# A helical minibinder against a tripartite tricarboxylate transporter substrate binding protein

The starting design was a 64-residue minibinder that laid two helices and their connecting loop against a tripartite tricarboxylate transporter substrate binding protein from Pseudomonadota. All structures and binding effects described here were computed, not measured.

Target sequence: MKTLFVLAATAAIAITAQAQDWPQRPVRVIVPFAAGASPDILARIVNDKLAARIGQPLIVENKPGAGGNSGTDQASKAAPDGYTFLLSVNAPLVYNTVLYKNLPYDPFKDLVPVSLAATTPNVCAVSNGMNVESVKGWLDAMKRNPGQFNFASTGNGSISHLGVELIKLKTQSFAVHIPYASSGQAVTAIIQGDVQFACLPPVSVMPQAKAGRLKAIAVTSAECSALLPELPTLRESGLPDIQAVPWFAYMAPKGTPDAIVQRMSREIAAVLKDPEVQKRLQTAYFDPVGSTPEALAKFMGEELRRWKPVIERTGLKPD

Starting design: MTRRERLEREFDDTAFRLEAWAEYYRIVERDTGGDPTEEFKRAYRRMRRLYLRRLAELEAALNE

Folding the sequences together gives this model.
Amino acid sequence: MKTLFVLAATAAIAITAQAQDWPQRPVRVIVPFAAGASPDILARIVNDKLAARIGQPLIVENKPGAGGNSGTDQASKAAPDGYTFLLSVNAPLVYNTVLYKNLPYDPFKDLVPVSLAATTPNVCAVSNGMNVESVKGWLDAMKRNPGQFNFASTGNGSISHLGVELIKLKTQSFAVHIPYASSGQAVTAIIQGDVQFACLPPVSVMPQAKAGRLKAIAVTSAECSALLPELPTLRESGLPDIQAVPWFAYMAPKGTPDAIVQRMSREIAAVLKDPEVQKRLQTAYFDPVGSTPEALAKFMGEELRRWKPVIERTGLKPD
Amino acid sequence: MTRRERLEREFDDTAFRLEAWAEYYRIVERDTGGDPTEEFKRAYRRMRRLYLRRLAELEAALNE
Repeated sequence: MKTLFVLAATAAIAITAQAQDWPQRPVRVIVPFAAGASPDILARIVNDKLAARIGQPLIVENKPGAGGNSGTDQASKAAPDGYTFLLSVNAPLVYNTVLYKNLPYDPFKDLVPVSLAATTPNVCAVSNGMNVESVKGWLDAMKRNPGQFNFASTGNGSISHLGVELIKLKTQSFAVHIPYASSGQAVTAIIQGDVQFACLPPVSVMPQAKAGRLKAIAVTSAECSALLPELPTLRESGLPDIQAVPWFAYMAPKGTPDAIVQRMSREIAAVLKDPEVQKRLQTAYFDPVGSTPEALAKFMGEELRRWKPVIERTGLKPD
Repeated sequence: MTRRERLEREFDDTAFRLEAWAEYYRIVERDTGGDPTEEFKRAYRRMRRLYLRRLAELEAALNE
């Protein structure tokens, strides 16, 4: 009986010491998209204050490729020692498990959730050449001009792609999908008239809309955004089943000690409540969340249940 | 860009759009249980006709 109590006390001390001793060196944060993309911007805003709180630098490593799959796969295979984390998004963390038959990782098995860091309300924008100022005008133009319009996205299977495909199905309208490597390139394509519309991150859209180079007409969030109070939702325009927002989540490799995961989650949540961080997030059009690991796990499961039938209905294929 | 290069690009773009539209029509047929709206059916038939005509014109121009 005395030996059992000594073993239990030893295990409890070891768990506590492991969390208190971490981190003792720089931490990698893999971002599976290019520098300057929304997840990269978010990671750099959070990591700046996070480094001060944990006492070690966080090094952002941009690993783009295959719509975020390459970098996410790489993170899923990293040592589960608390020195590699991933900041990824909707498609590599959920949608690609439906889109790809042979995805080289499983985000539900090979990664553990750390925190849902933020969301952003995508903005549906139209080219000036469409001569529309509302969601109704936009949808009417698509129906009157079948086959004539292109729309941009941030990549095949991205939420900016899936959101518009759902709009098309709900309205029985057609436009050709043109994927771009970045939201900036997609916005430029709208301005130049190469595509006629897109639903894209507001950090890329809103400066150009304010300059009059294109028209912002709606947000893709379920509720009006405090970040963009002048824009209606798609629900207010007769599309109540459409909620299509980018979300950004920290993940760790499967097997990362729970004490480290829980500490990182708490530190991220604390950073997201910092007033200076909130101001930088607001300027970049991010809504801070700062979830627990358990809340993120539940959220990802809900996202899979919601979007799996949509992906199957649209007949989308990888690449 | 030369005239031939411009015509080849327009042919490829028109062919791509026709194929994309036909694939999407099949998706909507499946989604609606074989019953797309009459507006959608008319839109498909009109654009298919226009694209096939344009492809024939471009093919003739490229063979001159």

On the binder's first helix, Arg17 hydrogen-bonded to target Asn150, Trp21 covered target Pro146 and Phe174, and Tyr24 bonded to the target backbone. Further along, Ile27 rested on target Thr314, and Asp31 formed a salt bridge with target Arg313. Binder Val28, Thr37 and Phe40 gathered around target Gln172, while the second helix also met target Pro146 and Gly147.

## 1. Arg17→Phe + Glu39→Tyr

The first candidate, Arg17→Phe + Glu39→Tyr, gave a large predicted loss against the starting design, which remained the running best. Binder Arg17 had bonded to target Asn150 and leaned on target Val176, whereas Glu39 only grazed target Lys143. The candidate could not be placed reliably. Phenylalanine cannot supply arginine's hydrogen bond, a plausible cause, although either mutation could have contributed.

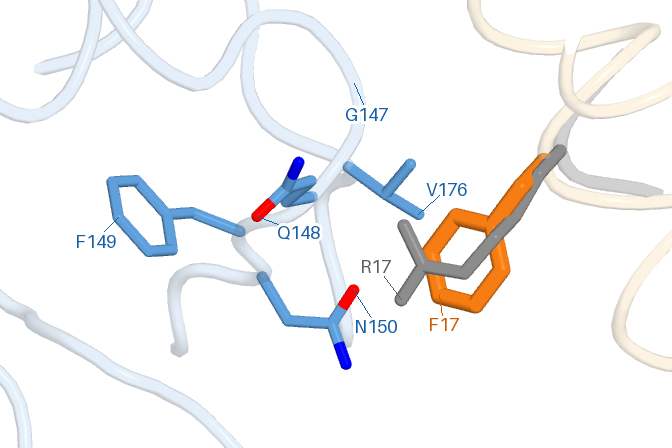
Arg17→Phe laid onto the earlier pose near target Asn150 and Val176, with the old side chain gray, the new one orange and target residues blue. These views use one predicted model apiece and draw its polar contacts as dashes; the discussion ignores those that don't recur across predictions.

## 2. Arg17→Lys

With Arg17→Lys alone, the modelled interaction became much weaker. No dependable binding geometry emerged, even though the positive charge was retained. This suggests that the site at target Asn150 and Val176 needs arginine's reach or its flat guanidinium group, with its several hydrogen-bond donors.

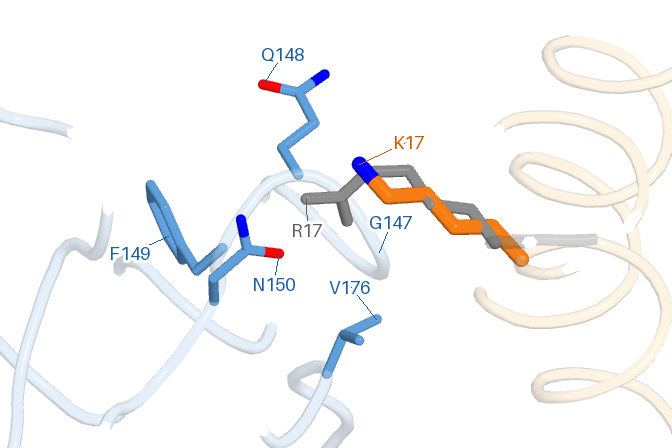
Arg17→Lys beside target Gly147, Asn150 and Val176.

## 3. Ala20→Lys + Thr37→Gln

Ala20→Lys + Thr37→Gln produced a predicted gain and became the running best. Binder Lys20, like the alanine before it, only brushed target Phe174. In the binder's loop, Gln37 kept the backbone hydrogen bond and packing with target Gln172 but lost threonine's additional hydrogen bond. These contacts do not explain the gain, and neither mutation was tested alone.

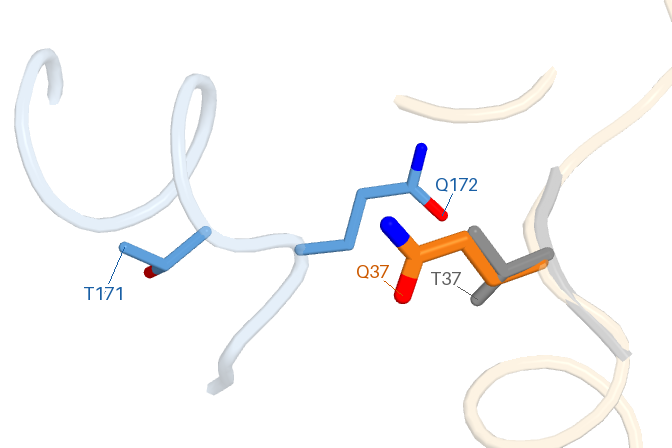
Thr37→Gln beside target Thr171 and Gln172.

## 4. Phe40→Tyr

Phe40→Tyr was predicted to destabilize the complex severely. Phe40, on the binder's second helix, had lain against target Gln172, and the tyrosine version had no trustworthy placement. Since the two differ by one hydroxyl, the site may lack either room or a hydrogen-bond partner for that group.

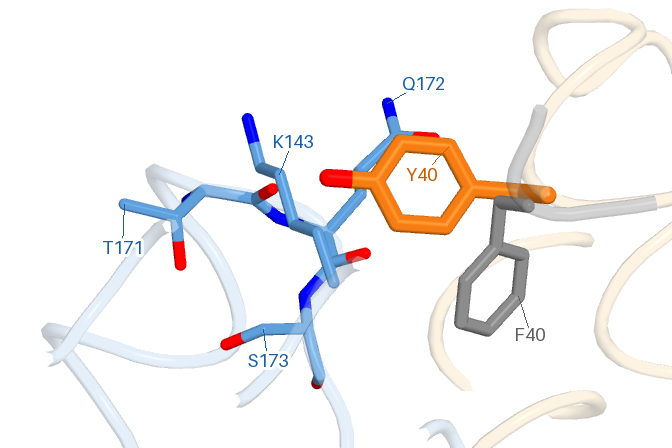
Phe40→Tyr superimposed on the earlier pose, near target Lys143, Gln172 and Ser173.

## 5. Pro36→Glu + Met47→Arg

The modelled interface deteriorated sharply with Pro36→Glu + Met47→Arg. Binder Pro36 had scarcely reached target Gln172, while Met47 had sat against target Pro146. The new arrangement was too uncertain to interpret. Removing proline may have loosened the binder's loop, or arginine may have suited the nonpolar proline ring less well than methionine.

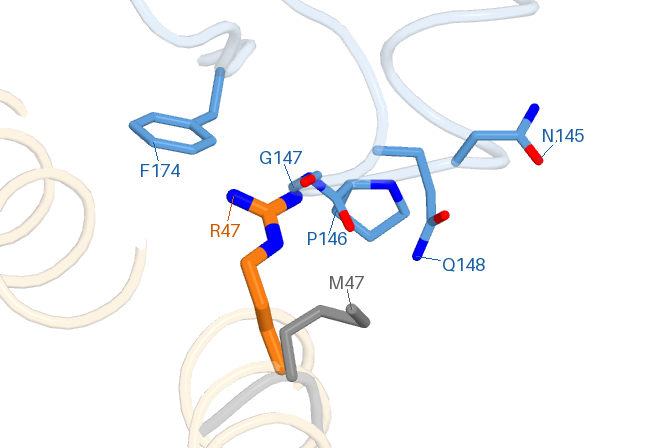
Met47→Arg laid onto the earlier pose, near target Pro146, Gly147 and Phe174.

## 6. Glu39→Phe

Glu39→Phe led to a predicted loss. The new ring settled against target Lys143, which glutamate had only skimmed, so the added contact brought no net benefit. A negative charge near that lysine, or simply a polar group at this edge of the interface, may have been more useful.

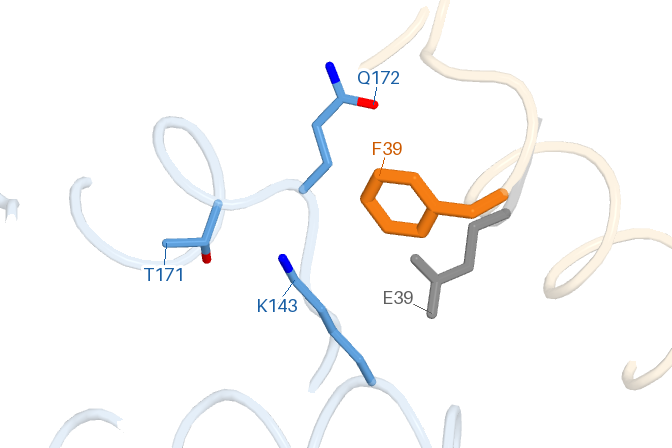
Glu39→Phe beside target Lys143, Thr171 and Gln172.

## 7. Trp21→Phe + Ile27→Ala

Trp21→Phe + Ile27→Ala made the modelled interaction far weaker. Binder Phe21 still met target Pro146 and Phe174, but Ala27 gave up isoleucine's contact with target Thr314 and hardly reached target Arg313. Elsewhere, binder Phe16 lost contact with target Val176, and binder Arg46 gained a hydrogen bond to the backbone of target Arg144. Both mutations removed nonpolar surface, which probably cost packing, but their shares cannot be separated.

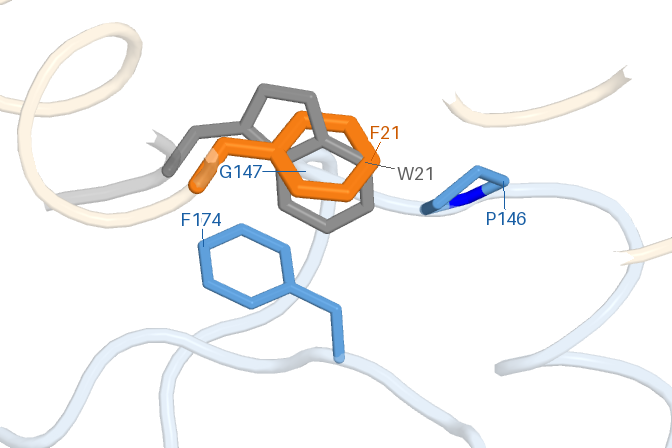
Trp21→Phe against target Pro146, Gly147 and Phe174.

## 8. Tyr24→His

The modelled interface improved with Tyr24→His, which joined the running best. Tyrosine had bonded to the backbone of target Lys168, Leu169 and Ser173. Histidine kept only the Ser173 bond but still lay against target Lys168 and Phe174, and binder Lys20 now made fuller contact with that phenylalanine. The smaller polar ring may have fitted well enough to outweigh the lost hydrogen bonds.

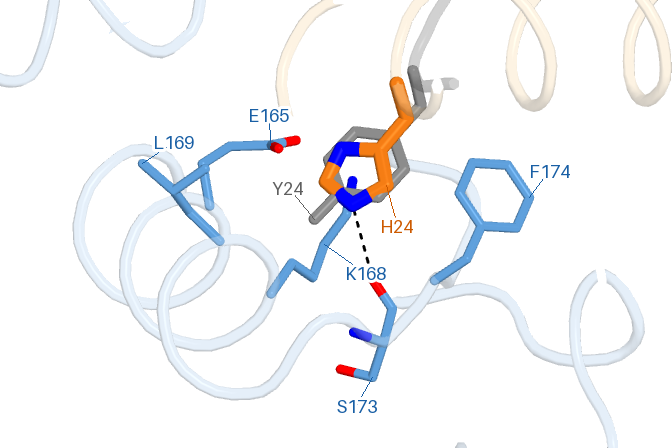
Tyr24→His among target Lys168, Leu169, Ser173 and Phe174.

## 9. Arg17→Gln + Glu39→Lys

A large predicted loss followed Arg17→Gln + Glu39→Lys. In the running best, Arg17 bonded to both target Asn150 and the backbone of target Gly147, whereas this candidate's position on the target was unresolved. Shorter, neutral glutamine probably could not replace arginine's bonds. Binder Lys39 may also have been repelled by target Lys143.

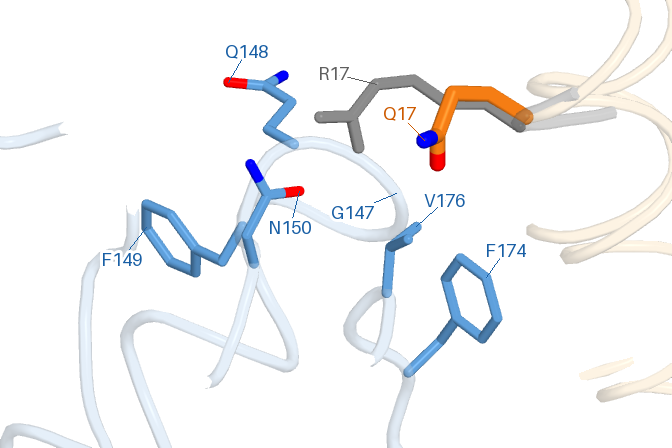
Arg17→Gln overlaid on the earlier pose, near target Gly147, Asn150 and Val176.

## 10. Trp21→Glu

Trp21→Glu left the modelled interaction essentially unchanged, and the running best stood. Glutamate lost tryptophan's contact with target Pro146 but kept those with Gly147 and Phe174, reached Val176 and bonded to the Gly147 backbone. Binder Lys20 shifted from target Phe174 to Val176, while binder Phe40 and Tyr44 closed on target Phe174. The new bond and redistributed packing apparently offset the loss of the large ring.

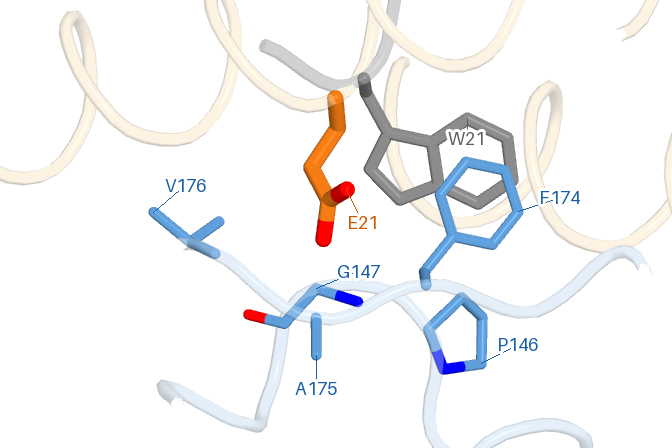
Trp21→Glu near target Pro146, Gly147, Phe174 and Val176.

## 11. Thr2→Ser + Gln37→Thr

Thr2→Ser + Gln37→Thr was predicted to be about neutral and was not retained. Binder position 2 had no lasting contact with the target in either form. The restored Thr37 kept the backbone bond to target Gln172 and traded packing for an additional hydrogen bond. Both residues therefore seemed acceptable at position 37, hinting that Lys20 mattered in candidate 3.

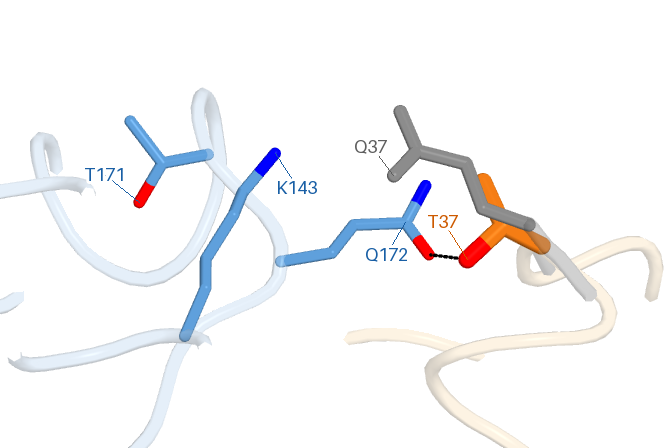
Gln37→Thr near target Lys143, Thr171 and Gln172.

## 12. Ile27→Met + Phe40→Glu

Ile27→Met + Phe40→Glu was predicted to destabilize the complex greatly. The original side chains had rested on target Thr314 and Gln172, respectively, and their replacements could not be located with confidence. Together with candidate 4, this suggests that binder position 40 tolerates polar groups poorly, although exchanging branched isoleucine for flexible methionine may also have hurt.

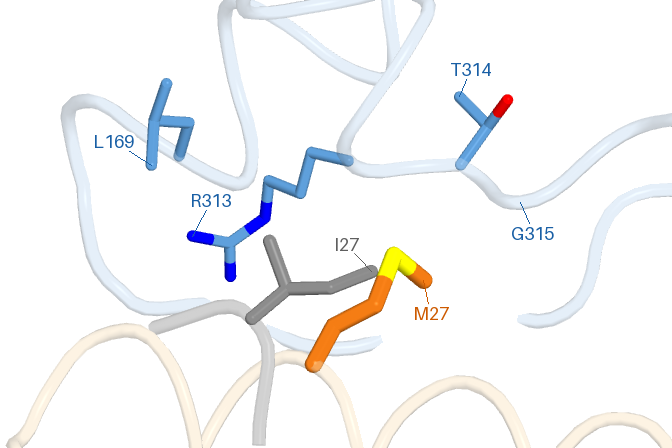
Ile27→Met beside target Leu169, Arg313 and Thr314.

## 13. Trp21→Glu + Leu50→Arg

With Trp21→Glu + Leu50→Arg, the modelled interaction grew stronger, and both mutations entered the running best. Binder Glu21 again bonded to the backbone of target Gly147, with binder Lys20, Phe40 and Tyr44 rearranging as in candidate 10. Binder Arg17 and His24 lost their packing against target Val176 and Phe174, respectively. Leu50 had made no persistent contact, whereas Arg50 lightly brushed target Pro146 and Gln148.

Because Trp21→Glu alone had been neutral, Leu50→Arg made the difference in this setting, though it was never tested by itself. Its faint contacts hardly explain the gain. Arginine may have balanced the new negative charge or suited an exposed position better than leucine.

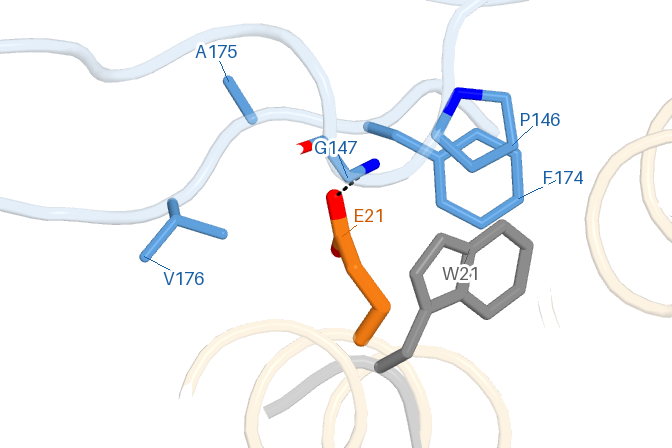
Trp21→Glu beside target Gly147, Phe174 and Val176.

## 14. Val28→Leu + Glu39→Gln

Val28→Leu + Glu39→Gln brought a steep predicted loss. Binder Val28 had nestled against target Gln172, and Glu39 had lain at the fringe of target Lys143 and Arg144. No reliable arrangement was found for the candidate. Leucine may have crowded target Gln172, while neutralizing Glu39 may have removed a weak attraction to the two basic residues.

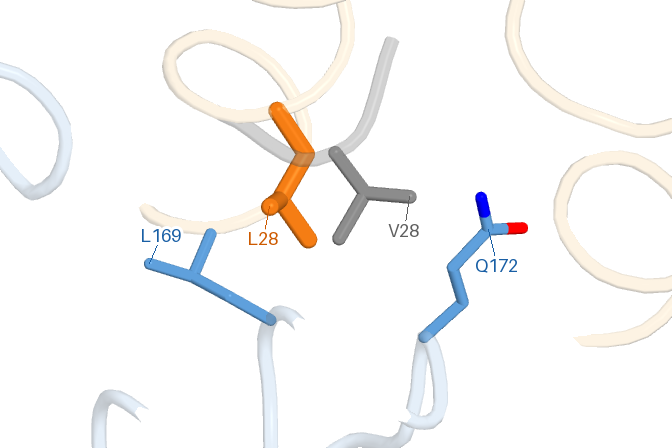
Val28→Leu beside target Leu169 and Gln172.

## What the target wants from a binder

The best design overall was candidate 13, carrying Ala20→Lys + Trp21→Glu + Tyr24→His + Thr37→Gln + Leu50→Arg. It showed a large predicted gain over the start, and its interface was modelled with confidence.

Final design: MTRRERLEREFDDTAFRLEKEAEHYRIVERDTGGDPQEEFKRAYRRMRRRYLRRLAELEAALNE

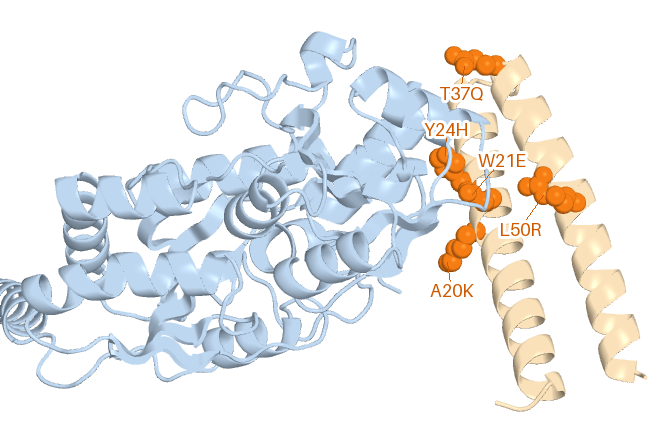
The final complex, with the target pale blue, the binder pale orange and side chains that differ from the start as orange spheres.

The predictions favor arginine at binder position 17, bonding to target Asn150 and the Gly147 backbone, and phenylalanine at 40, against target Gln172 and Phe174. Even conservative replacements at these positions caused large predicted losses. They also favor histidine over tyrosine at 24, beside target Lys168 and Ser173, and glutamate at 21 when accompanied by arginine at 50. Position 37 bonds to target Gln172 through its backbone and accepts glutamine or threonine.

In the final model, binder Phe16 and Lys20 covered target Val176, Asp31 paired with target Arg313, Tyr44 met target Phe174, and Tyr51 bonded to the target Gly147 backbone. The predictions support keeping the binder's nonpolar Ile27, Val28 and Met47 and its loop residue Pro36, although these were changed only alongside other mutations. They disfavor shorter side chains at 17, polar groups at 40, and an aromatic ring in place of glutamate at 39.